Interviewer: What is the target, and where does the binder sit?

Designer: It is the nucleotidyltransferase DUF2204 from Pedobacter, possibly just one domain of it. Our nanobody sits across a helix, a strand and their adjoining loops. The structures and binding effects here all come from computation, not experiment.

Interviewer: These are the sequences, numbered sequentially along each chain rather than by an antibody scheme.

Target: MDILLEDHKQLLLSLLANKVDFILIGGYAVIHYGYERTTSDMDIWLMPDNNNKERLIKALNEFGIIEEDLKILNTIDFSEVFVFSIGEQPNKIDFLTKVQGLNYETANAKKIFFPLKDKKVPIIQYHHLLQIKMIAGRTQDKADVEILQKINQFRENKW

Starting nanobody: QVQLVESGGGVVQTGDSLMLSCTVSGHTSSIRAYGWFRQTPRKQREFVAAISVRSNFMIYGNSVKGRFTVSRDNAKNMVYLRMNSLKPEDTAVYFCAVDLRGSPTNLVLNDADYWGQGTQVTVSS

Predicted starting complex, target first:
Amino acid sequence: MDILLEDHKQLLLSLLANKVDFILIGGYAVIHYGYERTTSDMDIWLMPDNNNKERLIKALNEFGIIEEDLKILNTIDFSEVFVFSIGEQPNKIDFLTKVQGLNYETANAKKIFFPLKDKKVPIIQYHHLLQIKMIAGRTQDKADVEILQKINQFRENKW
Amino acid sequence: QVQLVESGGGVVQTGDSLMLSCTVSGHTSSIRAYGWFRQTPRKQREFVAAISVRSNFMIYGNSVKGRFTVSRDNAKNMVYLRMNSLKPEDTAVYFCAVDLRGSPTNLVLNDADYWGQGTQVTVSS
Repeated sequence: MDILLEDHKQLLLSLLANKVDFILIGGYAVIHYGYERTTSDMDIWLMPDNNNKERLIKALNEFGIIEEDLKILNTIDFSEVFVFSIGEQPNKIDFLTKVQGLNYETANAKKIFFPLKDKKVPIIQYHHLLQIKMIAGRTQDKADVEILQKINQFRENKW
Repeated sequence: QVQLVESGGGVVQTGDSLMLSCTVSGHTSSIRAYGWFRQTPRKQREFVAAISVRSNFMIYGNSVKGRFTVSRDNAKNMVYLRMNSLKPEDTAVYFCAVDLRGSPTNLVLNDADYWGQGTQVTVSS
């Protein structure tokens, strides 16, 4: 994934170094599967577990988020539906515990990886990406599904 | 002293989007976090969203997450609330607020140092 912004790369490396359980989704996943388009943020699906919350807080602090801003996360139950964000565009990063239409365990069982330096970044499996975008149904999601399906047909026909 | 002026309210339809703005003036260098709140006539004020100044850490109330986005313009001392997929339940007076003491934690607990006068948002069926 050669198009990752530097701040996004550094966050991914911090998450991996701290053993945070996550799956990369959204625009970067779309780009991974061959639809080269711009994306305005990075979307991180977190395992909805309070032990994972503790690892995440450490990773965010090492990334550079000050402890005072992170204190509110201590009051939040990660087993519930939860969203927060850090940074501003084009370096914005969104964190969420729930994705409509797919549970974390199912996605985690089928996740794939791409290399980043000496580590492997977990990323949502192709069919799961299509599934969550079809359910979300926004204009960009519909465009993503259509184009990804065309790219996939071309790749299969090439063989 | 800090002064807050909200703008961008109005009447919209279910499913529409709307962006509110808050212009902040006065002694702005001490501001540590910005927040958005809303209130209906018979209910207590509800936390909507907050953003920290130093880290751009953003957090949302449960009723609006996934639909609303808070953002800032550092150069203009402005904070914004973009509201998507609006519902009749979003009808309220929206206030911006600031915290000078620390992090968005105070704002999430409905505790702010300064409040705006509010702007009305009405979402029709």

What touches what?

Designer: The nanobody's CDR2 lies along target S85 to G87, with its F57 against target D69, I72, L73, F84 and I86. CDR3 meets the helix at E68 and I72.

Interviewer: What does nanobody R32->K + S55->N do?

Designer: It is predicted to bind far more weakly, with no reliable placement on the target. R32, in CDR1, has no lasting contact to lose, while S55, in CDR2, hydrogen-bonds to target D69. Neither mutation can be singled out.

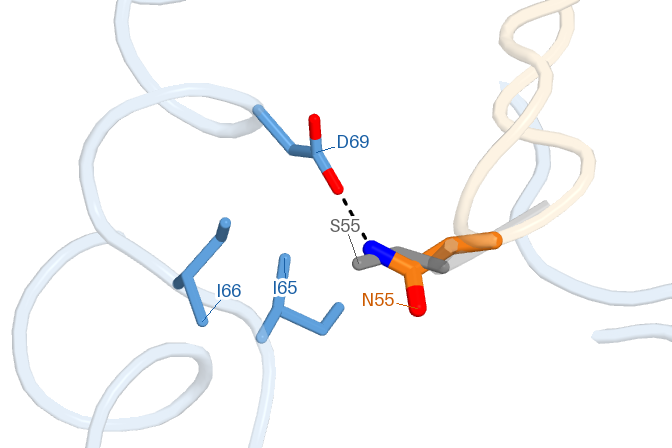
S55->N near target I65, I66 and D69, with the old side chain gray, the new orange and the target blue. In every panel, a dashed line is a polar contact in that particular model; the text goes by what most predictions agree on, which may be fewer bonds.

Interviewer: And S55->N + P104->L?

Designer: This mutant is predicted to bind far more tightly and becomes the best design so far. N55 trades the D69 bond for hydrogen bonds to the backbone of target I66 and G87. In CDR3, proline only grazes D69, whereas leucine rests against target I72. Both changes plausibly help, but their shares are unknown.

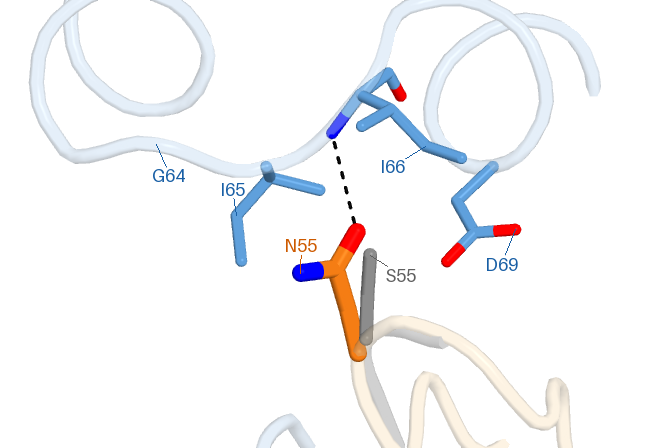
S55->N beside target I65, I66 and D69.

Interviewer: Building on that, N55->D + F57->L?

Designer: Predicted binding is weaker, so we keep neither. D55 loses the G87 bond and brings a negative charge close to target D69, which may repel it. The smaller L57 no longer reaches target I65, I72 or L73.

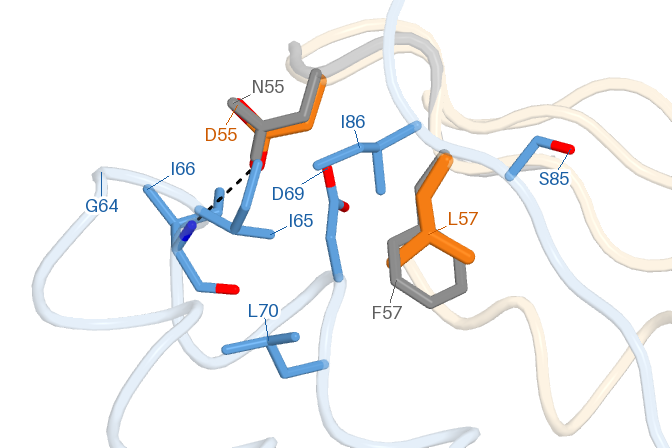
N55->D + F57->L among target I65, I66, D69 and I86.

Interviewer: What about F57->I + L104->K?

Designer: That pair is predicted to bind more weakly than the best design so far. Isoleucine stays on the target helix but loses the ring's contacts with L73, F84 and I86, and lysine gives up leucine's hold on I72. Reduced hydrophobic contact is a likely cause.

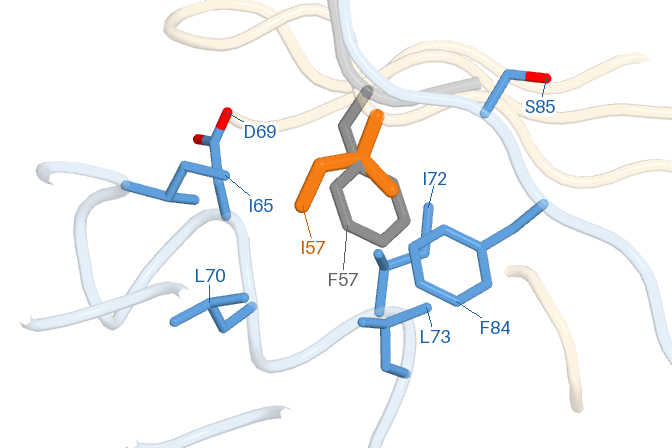
F57->I near target D69, L70, I72 and F84.

Interviewer: How does R54->V + N56->I + L104->Y fare?

Designer: Far weaker binding is predicted, and no trustworthy arrangement emerges. Beforehand, R54 touches target I66, N56 makes a backbone hydrogen bond with G87, and L104 meets I72. Branched side chains might disturb CDR2, or tyrosine might crowd the helix.

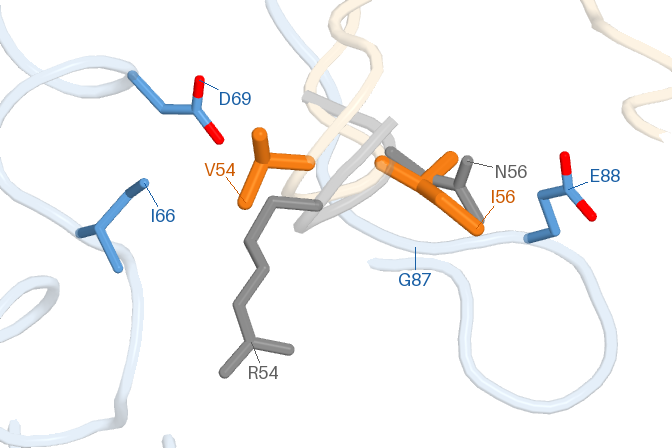
R54->V + N56->I near target I66 and G87.

Interviewer: Next, T105->E in CDR3?

Designer: It is predicted to bind more tightly, and we carry it forward. Threonine only brushes target K71 and I72, while the longer glutamate lies against both and reaches T75. Its charge may suit K71, though no salt bridge appears.

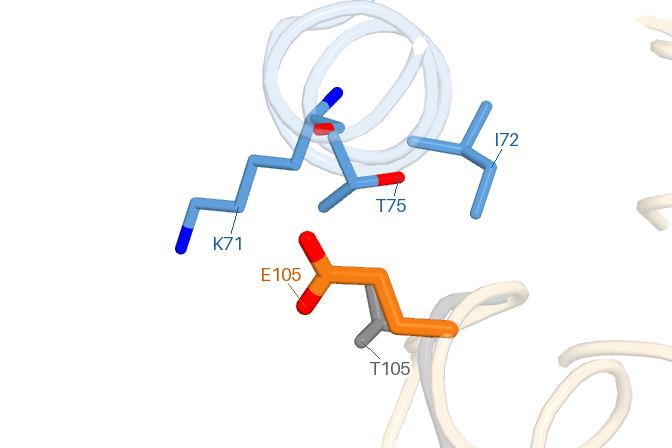
T105->E beside target K71, I72 and T75.

Interviewer: What happens with M58->S in CDR2?

Designer: Predicted binding is about the same, so methionine stays for now. Serine loses the packing against target S85, I86 and K92 but retains the backbone hydrogen bond to S85. That suggests the main chain matters more here.

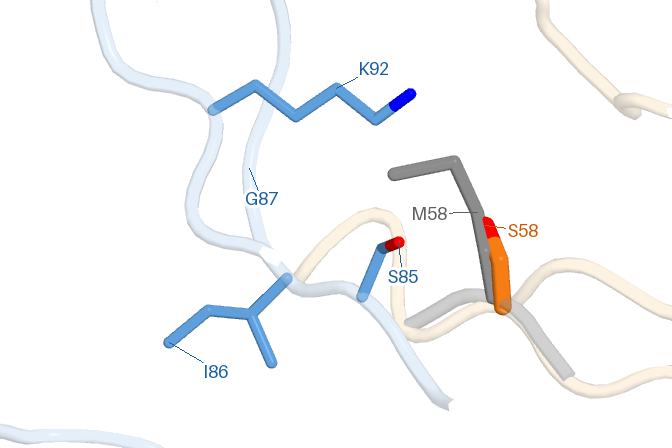
M58->S near target S85, I86 and K92.

Interviewer: And R54->I?

Designer: It makes little difference to predicted binding and is set aside. Isoleucine leans on target I66 as arginine does, so the positive charge seems dispensable.

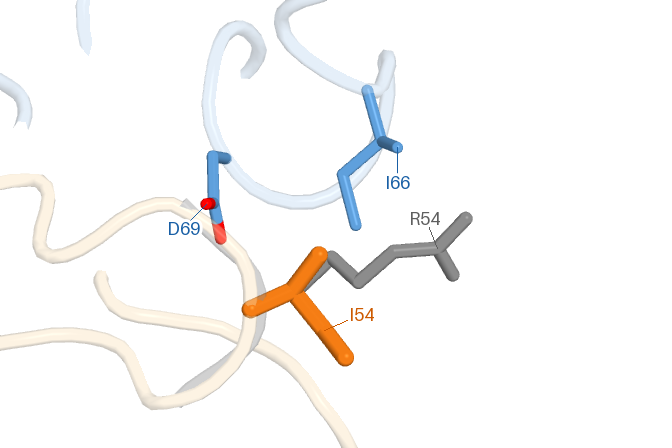
R54->I near target I66 and D69.

Interviewer: What about R54->I + M58->S + L109->K together?

Designer: The combination is predicted to bind more tightly and is now the best design so far. I54 keeps the contact with target I66, and S58 the bond to S85. Position 109, in CDR3, has no persistent target contact with either residue. The contacts don't explain the gain, and L109->K is untested alone.

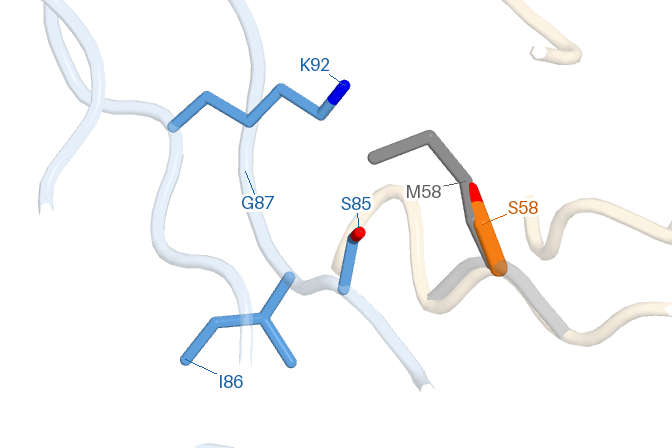
M58->S beside target S85, I86 and G87.

Interviewer: From there, N55->V + I59->V?

Designer: This mutant is predicted to bind far more weakly and finds no dependable position. Valine cannot reproduce asparagine's side-chain hydrogen bonding at the target's I66 loop, and at 59 it shortens a side chain touching I72. Either could be responsible.

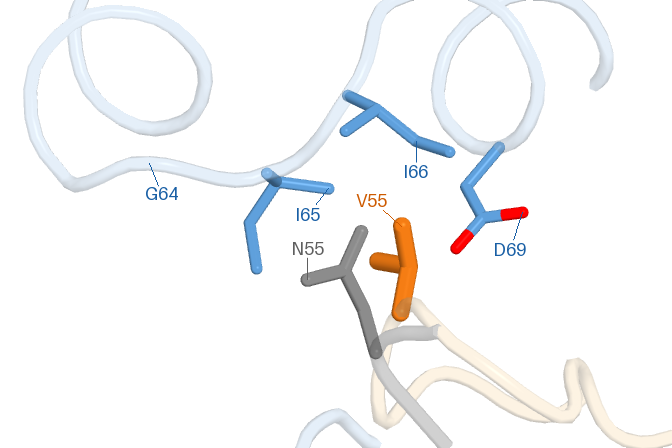
N55->V, laid onto the earlier design's pose, near target I65, I66 and D69.

Interviewer: What does F57->L do alone?

Designer: Predicted binding is essentially unchanged, and we retain phenylalanine. Leucine loses target I72 and L73 but still meets D69, F84 and I86, which appears sufficient. This hints that D55 is the liability in the earlier pairing, although the background differs.

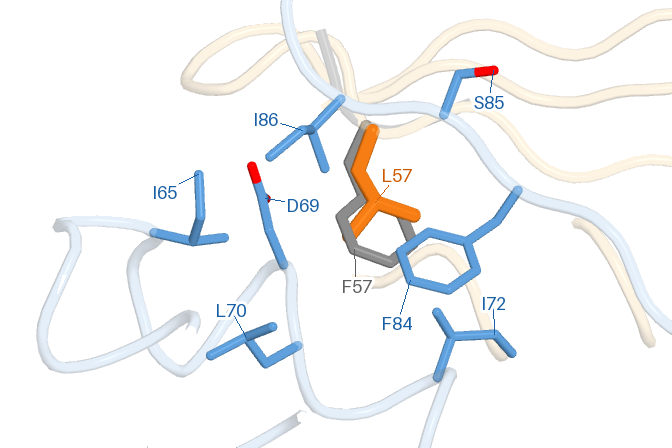
F57->L among target D69, I72, F84 and I86.

Interviewer: And F57->W?

Designer: Tryptophan is predicted to bind far more weakly, leaving no credible complex. Phenylalanine fits between the target's helix and strand, and the larger double ring probably exceeds that space.

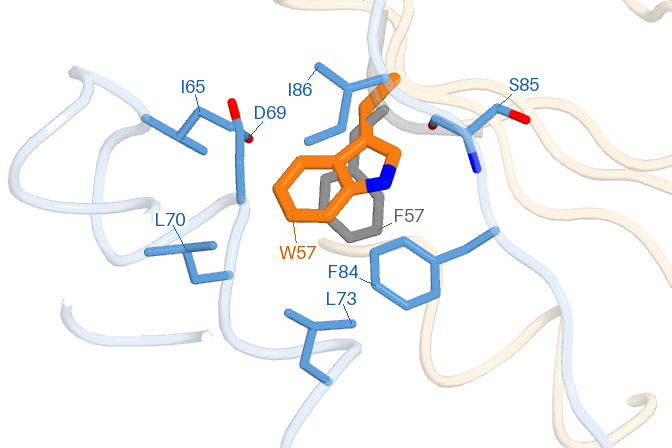
F57->W near target D69, L73, F84 and I86.

Interviewer: Back in CDR1, R32->M?

Designer: The prediction is weaker binding, so arginine stays. In the best design so far, R32 forms a salt bridge with target E68. Uncharged methionine makes no lasting contact, which points to the charge as the useful feature.

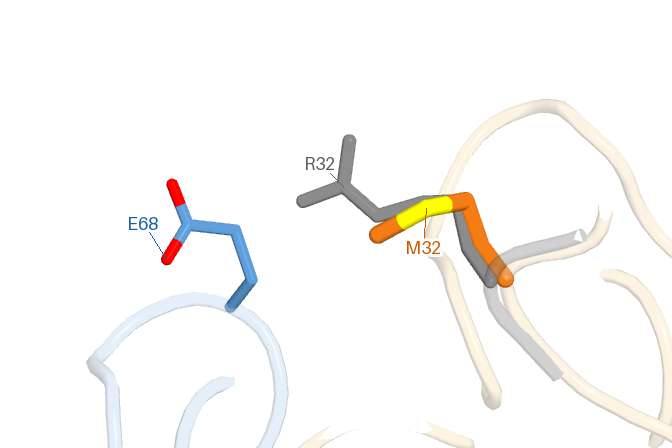
R32->M near target E68.

Interviewer: How about E105->D?

Designer: It is predicted to bind about as tightly, and glutamate remains. In this background both acids touch target I72, so the extra length seems unnecessary.

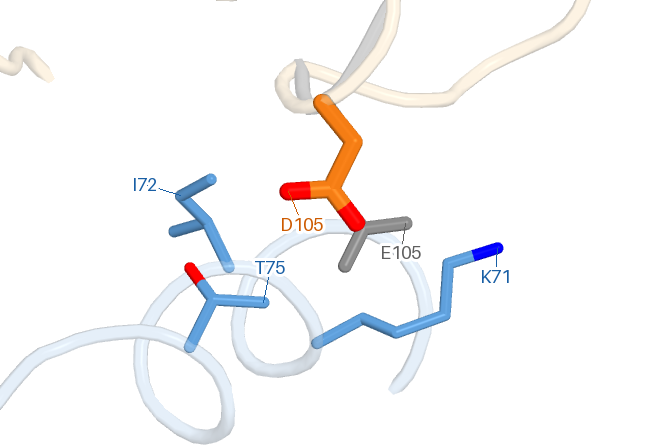
E105->D beside target K71, I72 and T75.

Interviewer: And R32->K + F57->L?

Designer: Predicted binding holds level, and neither is adopted. Lysine preserves the salt bridge to target E68, while leucine again loses I72 and L73 but keeps D69, F84 and I86. With K32 tolerated here and N55 already in place, contacts don't explain the earlier R32->K + S55->N result.

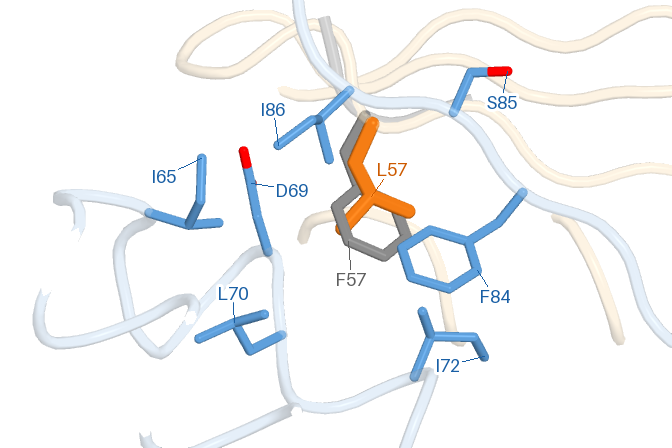
F57->L near target D69, F84 and I86.

Interviewer: What about S52->N + F57->W + S58->D?

Designer: It is predicted to bind far more weakly, without a convincing fit. The mutations replace CDR2's S52, which hydrogen-bonds to target D69, enlarge the ring at 57, and add charge beside target S85. Tryptophan alone has a similar effect, so the other two cannot be judged.

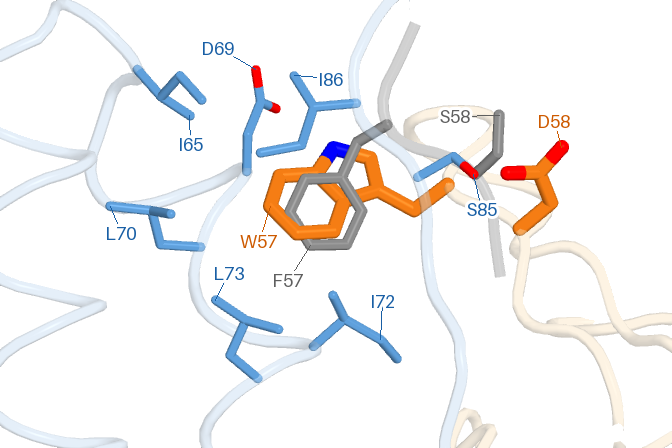
F57->W + S58->D near target D69, S85 and I86.

Interviewer: Which design is best overall?

Designer: The one carrying R54->I + S55->N + M58->S + P104->L + T105->E + L109->K. It is predicted to bind far more tightly than the start, with a confidently modelled interface.

Final nanobody: QVQLVESGGGVVQTGDSLMLSCTVSGHTSSIRAYGWFRQTPRKQREFVAAISVINNFSIYGNSVKGRFTVSRDNAKNMVYLRMNSLKPEDTAVYFCAVDLRGSLENLVKNDADYWGQGTQVTVSS

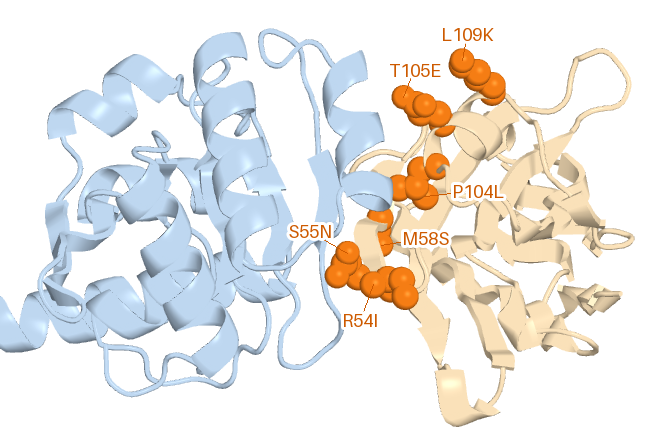
The final complex, with the target pale blue, the nanobody pale orange and side chains differing from the start as orange spheres.

Interviewer: So what does this target want from a binder?

Designer: The predictions favor phenylalanine or leucine at nanobody position 57, between the target's helix and strand, and a positive charge at 32 facing target E68. At 55 they favor asparagine, bonded to the target backbone, and at 104 leucine against I72, though those two arrive together. Position 105 takes either acid. Positions 54 and 58 are more forgiving, with the contact to target I66 and the backbone bond to S85 surviving substitution. The favored design also keeps S52 on target D69 and I59 on I72.

The predictions argue against tryptophan at 57 and losing the charge at 32. Less certainly, since these come only in combinations, they disfavor aspartate or valine at 55, isoleucine at 57, and lysine or tyrosine at 104.